# Side-chain substitutions in a minibinder against a DUF4238 protein

The target is a DUF4238 domain-containing protein from Enterobacterales, and the sequence shown may be one domain of it.

Target sequence: MTVYSPYRKGTVLAPVGGSKHLHIICNDPVYHPVHGCECVLVVNITTVYPAPVHHDPACILRAGEHPFVHHDSYVFYADAIVWKVPNVVSREESGELEKHADMEESVFQRVLSGFESSDFTPNKVLKFYRQHCK

Starting minibinder, 81 residues: QALDFSPEELREVTYRQFTIFIVRRMKRGGDLSEEVIFRDFYSENASIFVESQLAAFETVARELIREFLIALANDDDDDRQ

This is the structural model for those sequences.
């Protein structure tokens, strides 16, 4: 029996606002006492639009740095969130989440470093990142 | 320069801009009253959209603000899961 479980550097496609976004899984599952289950930190990427649309410059991915990335994209740290692993497993089983290619290590390390350098990382996310993803 | 988004793009861009705006405001300890949030958010971002889309932008913005304030008041958003 093969049951999907999220893992560090893994990715899934999931809807954000009606289009699929690549979501990057930032840690191997860790038990979180407040949630009562294993959890992973997840951050999605999104297209850089021309001015005047603002974007977070902390981590820019260029075409080819991941198979899903065909244009300059930024890591959307403001939207980063902790996911409960049982929910992730259920959503993958239902087809809502679609597994995609793993992140290359050097690109992944740039994504991780952006949690600290971004002006937009929510404080709760930054706490989880520091405890579990460094 | 204003961009002419599809309806789907308009919702997504509005969501992105609001998320950036509200996280920054919370980190700075800014005023979180509904009217002030809307005034400042609209003022900062309306120029992104062409004139014919401003009503749709306002509708989506007000939905996002109300959802944010409900989550804030309950402290029962997905962050607590």
């Amino acid at each position: 029996m093969t049951v999907y479980s999220p893992y560090r550097k893994g990715t899934v496609l999931a809807p954000v606002g009606g289009s699929k976004h690549l979501h990057i899984i930032c840690n191997d599952p860790v038990y979180h006492p407040v949630h009562g289950c294993e959890c992973v930190l997840v951050v999605n990427i999104t297209t850089v639009y021309p001015a005047p649309v603002h974007h977070d410059p902390a981590c820019i991915l260029r075409a080819g740095e991941h198979p899903f990335v065909h244009h300059d994209s930024y890591v959307f740290y403001a939207d980063a969130i902790v996911w409960k692993v049982p929910n992730v497993v259920s959503r993958e089983e239902s087809g809502e989440l679609e597994k995609h290619a793993d992140m290359e290590e050097s690109v992944f390390q740039r994504v991780l470093s952006g949690f600290e350098s971004s002006d937009f990382t929510p404080n709760k996310v930054l706490k989880f990142y520091r405890q579990h993803c460094k | 320069q204003a961009l002419d988004f599809s309806p789907e793009e308009l919702r997504e861009v509005t969501y992105r801009q609001f998320t950036i705006f509200i996280v920054r405001r919370m980190k700075r300890g800014g005023d979180l009253s509904e009217e002030v949030i809307f005034r400042d958010f609209y003022s900062e971002n309306a120029s992104i959209f062409v004139e014919s889309q401003l009503a749709a932008f306002e509708t989506v913005a007000r939905e996002l603000i109300r959802e944010f304030l409900i989550a804030l008041a309950n402290d029962d958003d997905d962050d607590r899961q």

The structures described here are computed, and every effect on binding is likewise a prediction, not a measurement.

## The site

The target offers a surface built largely from loops. Its Tyr49, Phe76, Ala78, Phe120 and Pro122 supply aromatic and nonpolar surface, interspersed with polar groups from Thr46, Asp79 and exposed backbone.

The binder lays its first helix across this surface. Near one end, binder Glu12 hydrogen-bonds to target Ser19 and His21, and binder Val13 rests on target Tyr49 and Val53. In the middle, binder Tyr15, Arg16, Thr19 and Ile20 gather around target Phe76. Further along, binder Val23 and Lys27 meet the target stretch from Asp119 to Asn123. The second helix contributes Ile48, which lies against target Pro52 and Val53.

Each step makes one substitution in the template, meaning the best design so far, and is judged against it.

## Step 1: Glu8→Trp

Binder Glu8, early in the first helix, only grazes target Gly18 and Ser19. With tryptophan in its place, predicted binding is about the same, and the template stays.

The indole does settle against both residues, and binder Gln17 gains packing and a hydrogen bond with target His54. Added contact, then, need not improve a design.

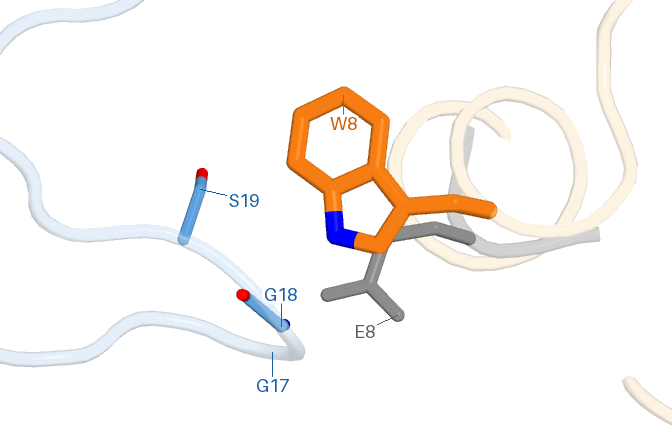
Glu8→Trp beside target Gly17, Gly18 and Ser19, with the old side chain in gray, the new one in orange and target residues in blue. The close-ups each come from a single predicted structure, whose polar contacts are dashed; the description keeps to bonds found in a majority of the models.

## Step 2: Glu9→Gln

The next residue of the binder helix, Glu9, makes glancing contact with target Tyr49. Exchanging its carboxylate for an amide leaves the modelled interaction essentially unchanged, so glutamate remains.

Gln9 touches the tyrosine just as lightly, while binder Glu12 loses its hydrogen bond to target Ser19. Neither that bond nor the charge at position 9 seems to count for much.

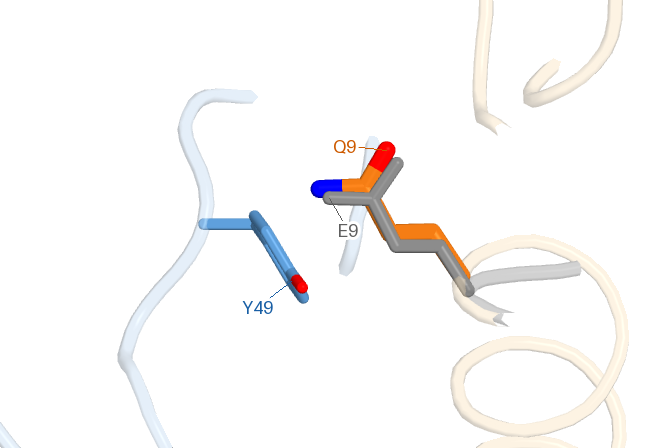
Glu9→Gln with target Tyr49.

## Step 3: Glu8→Gln

Glutamine now replaces binder Glu8, at the fringe of target Gly18 and Ser19. No real change in binding is predicted, and the substitution is set aside.

The contact stays faint. Since an acid, an amide and a large aromatic all fare alike, position 8 probably lies outside the part of the interface that matters.

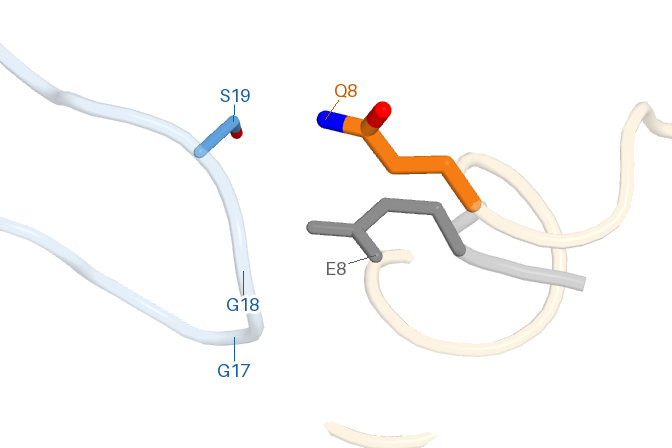
Glu8→Gln near target Gly17, Gly18 and Ser19.

## Step 4: Ile20→Ser

Binder Ile20 sits in the first helix against target Phe76 and Phe120. Replacing it with serine is predicted to strengthen binding greatly, and this design becomes the template.

Ser20 keeps the contact with Phe120 but gives up Phe76, and binder Lys27 loses its hydrogen bond to the backbone of target Asp119. These losses do not explain the gain. One possibility is that a rigid, β-branched, wholly nonpolar side chain fits poorly here, with the polar groups of target His54 and Tyr74 nearby, and that serine lets the helix seat more comfortably.

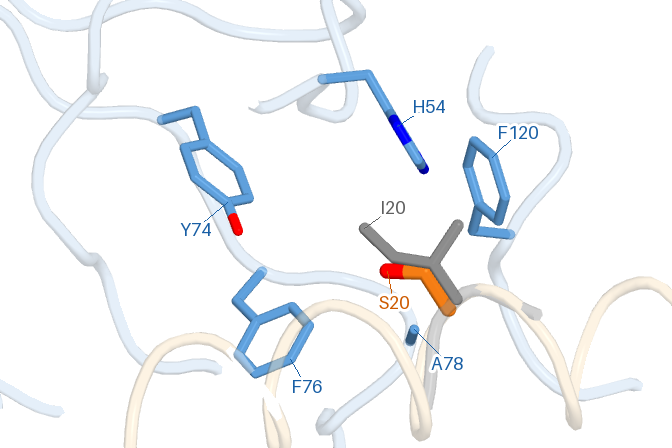
Ile20→Ser among target His54, Tyr74, Phe76, Ala78 and Phe120.

## Step 5: Asp78→Ser

Asp78 belongs to the binder's acidic C-terminal tail and brushes target His35. Serine here makes little difference to predicted binding and is not carried forward.

Ser78 has no lasting contact with the target, which suggests that the original touch contributes little.

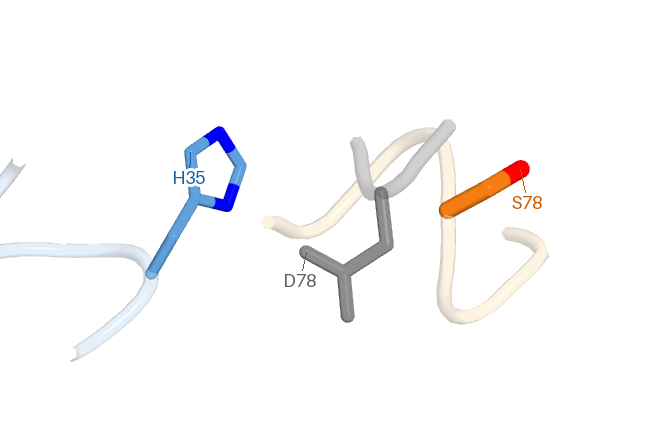
Asp78→Ser with target His35.

## Step 6: Val23→Tyr

In the first helix, binder Val23 nestles against target Ala78, Phe120 and Pro122. When tyrosine takes its place, the modelled interaction gets much weaker. The template keeps valine.

Tyr23 lies along target Phe120, Thr121 and Pro122 and hydrogen-bonds to the Thr121 backbone, but it no longer meets Ala78. Binder Thr19 comes away from target Asp79. Binder Lys27 leaves target Asn123 while regaining its bond to the Asp119 backbone, and binder Glu12 picks up contact with target His21. The likely reading is that valine fills a shallow nonpolar hollow too small for a phenol ring, which disturbs the seating of the helix. The new hydrogen bonds do not make up the loss.

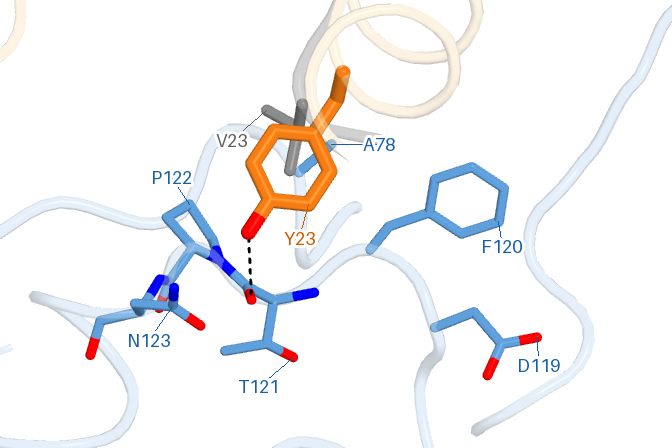
Val23→Tyr with target Ala78 and the stretch from Asp119 to Asn123.

## Step 7: Arg24→Ser

Binder Arg24, a helical turn beyond Ser20, leans on target Phe120. Shortening it to serine is predicted to leave binding much as it is, so arginine stays.

Serine still reaches Phe120, and binder Lys27 recovers its hydrogen bond to the backbone of target Asp119. The length and charge of arginine appear dispensable here.

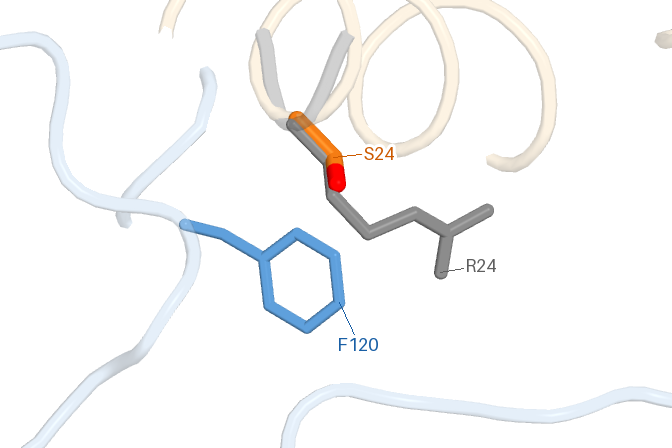
Arg24→Ser next to target Phe120.

## Step 8: Tyr15→Arg

Binder Tyr15, in the first helix, covers target Val16, Phe76 and Asp79 and hydrogen-bonds to that aspartate. With arginine substituted, the modelled interaction holds about level, and the template is unchanged.

Arg15 trades the ring's contacts for a salt bridge to Asp79, while binder Leu3 comes to rest on target Pro50. Charge pairing may roughly repay the lost packing, so a neutral result need not mean that the position is idle.

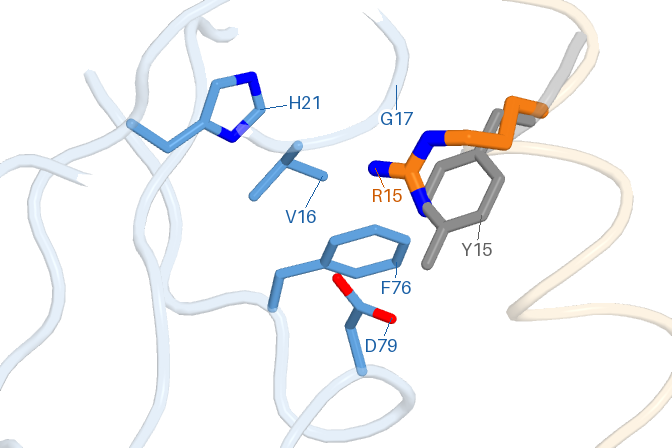
Tyr15→Arg with target Val16, His21, Phe76 and Asp79.

## Step 9: Asn45→Asp

Asn45, in the binder's second helix, just reaches target His54. Changing it to aspartate neither strengthens nor weakens predicted binding appreciably, and asparagine is retained.

Asp45 forms a hydrogen bond to the histidine. A bond of this kind may gain little because both partners must give up contact with water to make it.

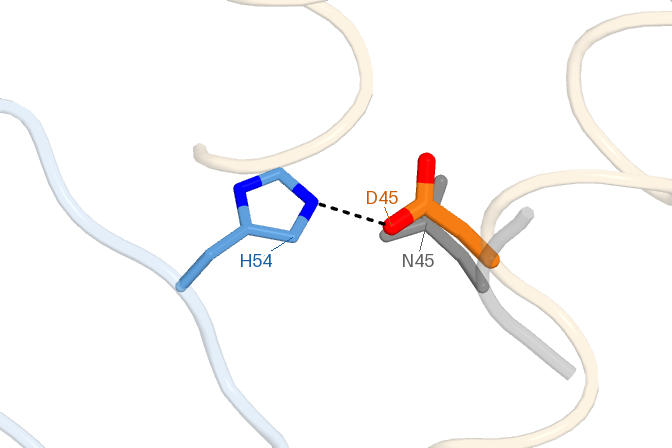
Asn45→Asp beside target His54.

## Step 10: Asp79→Val

The binder's own Asp79, in the tail, has no stable partner on the target. A valine there yields about the same predicted binding and is not adopted.

Val79 does lie against target His35, Val82 and Lys84. Perhaps the cost of holding a flexible tail in place cancels the benefit of burying this surface.

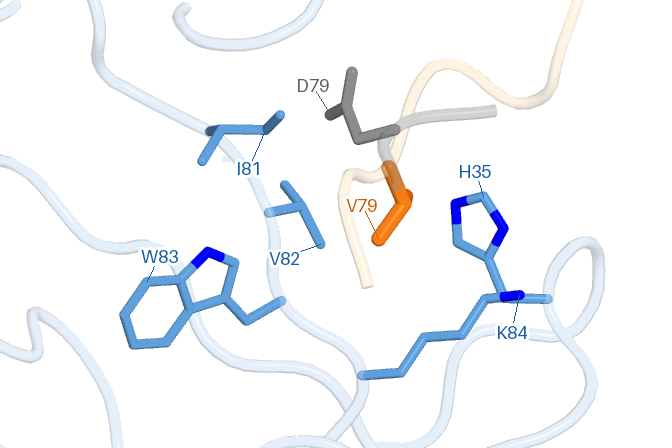
Binder Asp79→Val with target His35 and the stretch from Ile81 to Lys84.

## Step 11: Asp77→Gly

Glycine replaces binder Asp77, another tail residue without a persistent target contact. The modelled interaction is about as strong as before, and the template stands.

Gly77 finds no partner either, as one would expect of a position that mostly faces solvent.

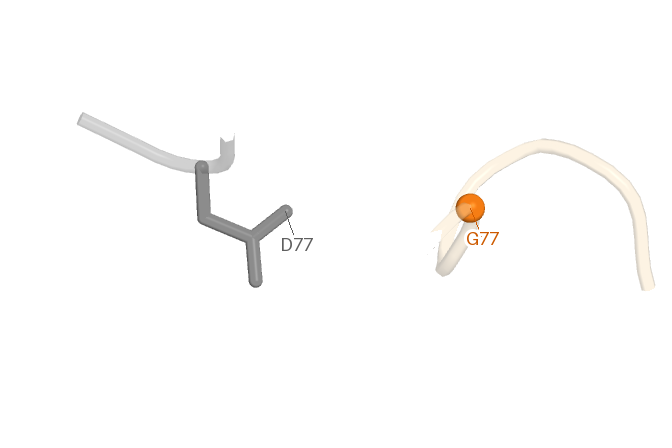
Asp77→Gly, with the old binder laid onto the new pose and no target residue close enough to draw.

## Step 12: Ser20→Gln

Binder Ser20, which touches target Phe120, is lengthened to glutamine. Predicted binding hardly moves, so serine remains in the template.

Gln20 contacts target Phe76, Ala78 and Phe120 and hydrogen-bonds to target Tyr74. Because this longer residue does as well as serine, size alone is unlikely to be isoleucine's drawback, and neither is contact with Phe76. Serine and glutamine are both polar and lack a β-branch, and either property could be what suits the site.

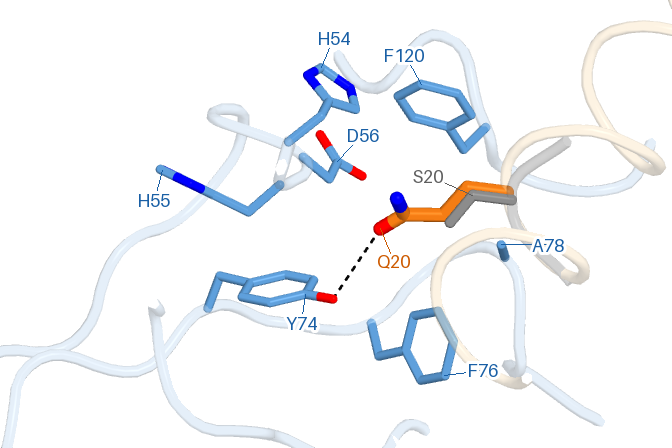
Ser20→Gln among target His54, Tyr74, Phe76, Ala78 and Phe120.

## Step 13: Arg16→Gln

Binder Arg16 extends from the first helix to lie against target Thr46, Tyr49, Tyr74 and Phe76. In the template it hydrogen-bonds to Tyr74 and to the backbone of target Thr47. Glutamine at this position is predicted to strengthen binding, and it joins Ser20 in the new template.

Gln16 keeps the same packing partners and the backbone bond, and it hydrogen-bonds to Thr46 in place of Tyr74. Binder Glu9 and Glu12 now close onto target Tyr49, with Glu12 also hydrogen-bonding to it, while binder Arg24 leaves target Phe120. A shorter, neutral side chain plausibly satisfies this site without burying a charge, and may let the start of the helix draw nearer to Tyr49.

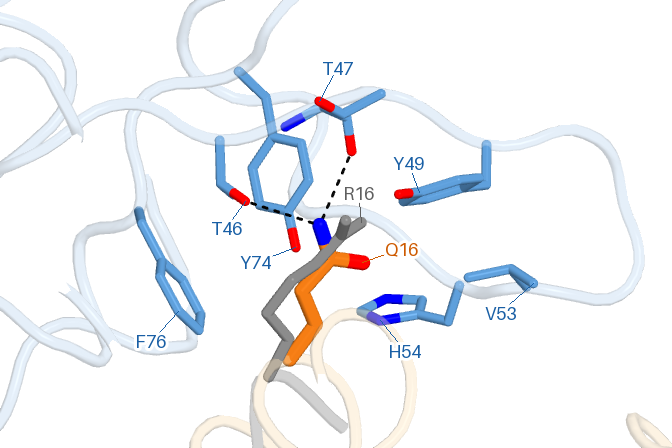
Arg16→Gln with target Thr46, Thr47, Tyr49, Tyr74 and Phe76.

## Step 14: Asp78→Lys

In the present template, binder Asp78 lightly touches target Ile81. Reversing its charge with lysine has no clear effect on the modelled interaction, and aspartate stays.

Lys78 makes no sustained contact, so the target probably senses little of the charge at this position.

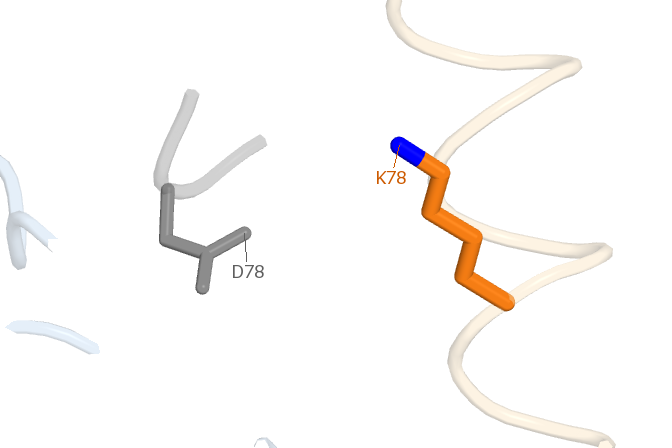
Asp78→Lys, with the old binder overlaid on the new pose and no target residue near enough to show.

## Step 15: Asp75→Arg

Binder Asp75, at the start of the tail, skims target Lys124. After substitution with arginine, binding is predicted to be much the same, and the template is kept.

Arg75 has no steady hold on the target. An aspartate near a lysine can look like a useful charge pair, but any attraction here seems too loose to matter.

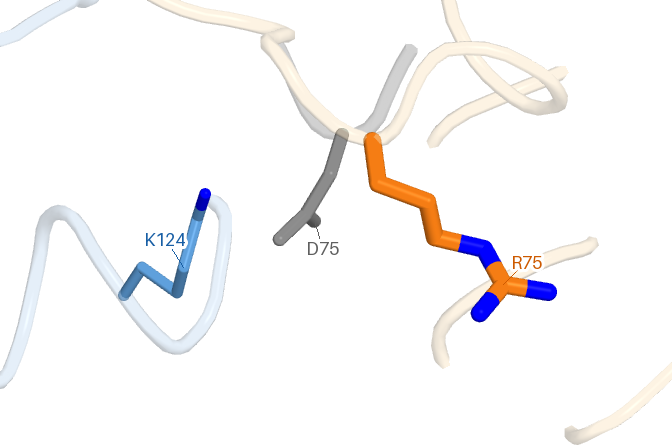
Asp75→Arg near target Lys124.

## Step 16: Glu9→Gln

The substitution of step 2 returns in a different setting, since binder Glu9 now rests against target Tyr49. The modelled interaction gets neither clearly stronger nor weaker, and glutamate is retained.

Gln9 packs against the same ring, and in the tail binder Asp75 forms a salt bridge with target Lys124. The Tyr49 contact probably relies on the shape that glutamate and glutamine share more than on charge.

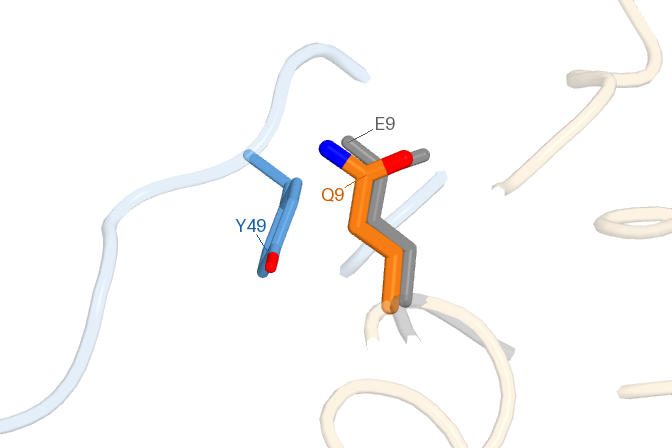
Glu9→Gln alongside target Tyr49.

## Step 17: Asp78→Gly

Glycine removes the side chain of binder Asp78, which is in marginal contact with target Ile81. Predicted binding stays about level, and the substitution is dropped.

Gly78 still grazes Ile81, and binder Arg24 returns to target Phe120. With aspartate, serine, lysine and glycine all comparable, this tail position appears to have little preference.

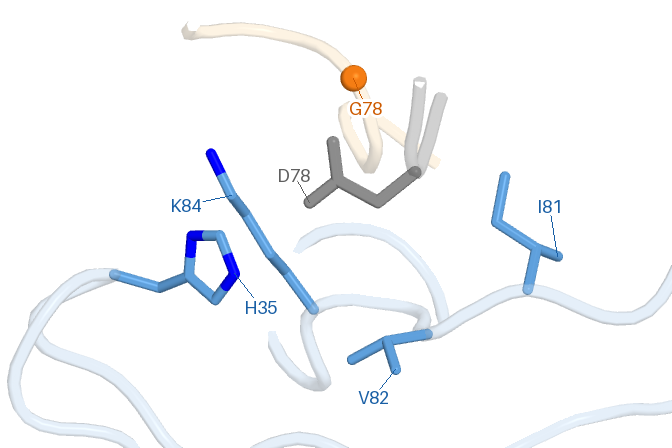
Asp78→Gly with target His35, Ile81, Val82 and Lys84.

## Step 18: Arg80→Glu

Binder Arg80, near the tip of the tail, makes slight contact with target Asp79 and Ile81. Glutamate in its place leaves predicted binding about where it is, so the template keeps arginine.

Glu80 has no settled contact. Elsewhere, binder Gln17 hydrogen-bonds to target His54 and binder Arg24 meets target Phe120. The tail is probably too loosely engaged for one charge reversal to register.

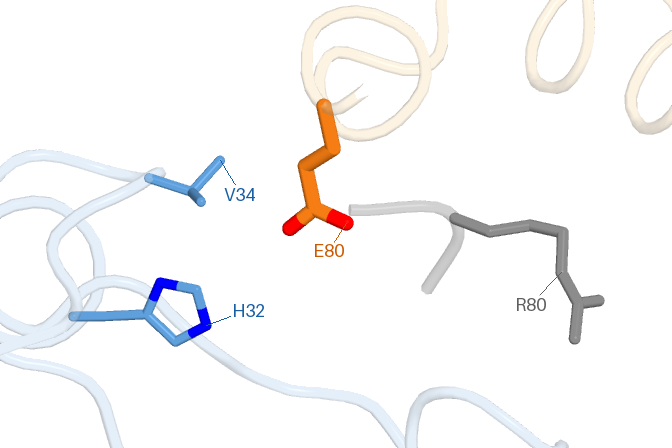
Arg80→Glu with target His32 and Val34, the old binder laid onto the new pose.

## The best design

The best design carries Ile20→Ser and Arg16→Gln. It is predicted to bind far more strongly than the starting design, and its interface is modelled with confidence.

Final sequence: QALDFSPEELREVTYQQFTSFIVRRMKRGGDLSEEVIFRDFYSENASIFVESQLAAFETVARELIREFLIALANDDDDDRQ

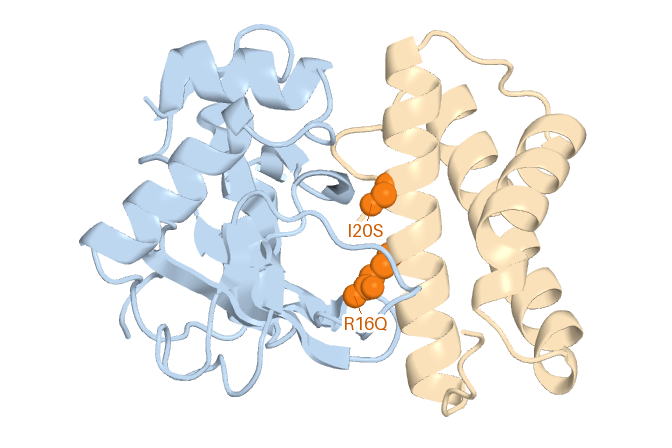
The whole final complex, with the target in pale blue, the binder in pale orange and the side chains that differ from the start as orange spheres.

## What this target wants from a binder

The predictions favor a helix running from target Tyr49 across Phe76 to Phe120 and Pro122, with binder positions 16, 20 and 23 the most sensitive of those tested. At 16 they prefer glutamine to arginine: a neutral amide that fits among the aromatic rings and bonds to target Thr46 and the Thr47 backbone. At 20 they favor a polar residue without a β-branch, serine or glutamine, over isoleucine. At 23 they strongly favor compact, nonpolar valine over tyrosine.

Binder position 15 accepts either tyrosine or arginine, each of which engages target Asp79. Much of the remaining modelled interface comes from binder Glu12 and Val13 on target Tyr49, Gln17 on target His54, Thr19 on target Phe76, Lys27 on the target backbone at Asp119 and Thr121, and Ile48 on target Pro52 and Val53. These positions are not varied, so their best side chains remain unknown.

The choices to avoid, by these predictions, are a bulky ring at binder position 23, isoleucine at 20 and, less strongly, arginine at 16. The substitutions tried at binder positions 8, 9, 24 and 45 and in the acidic tail offer little, even when they add contacts.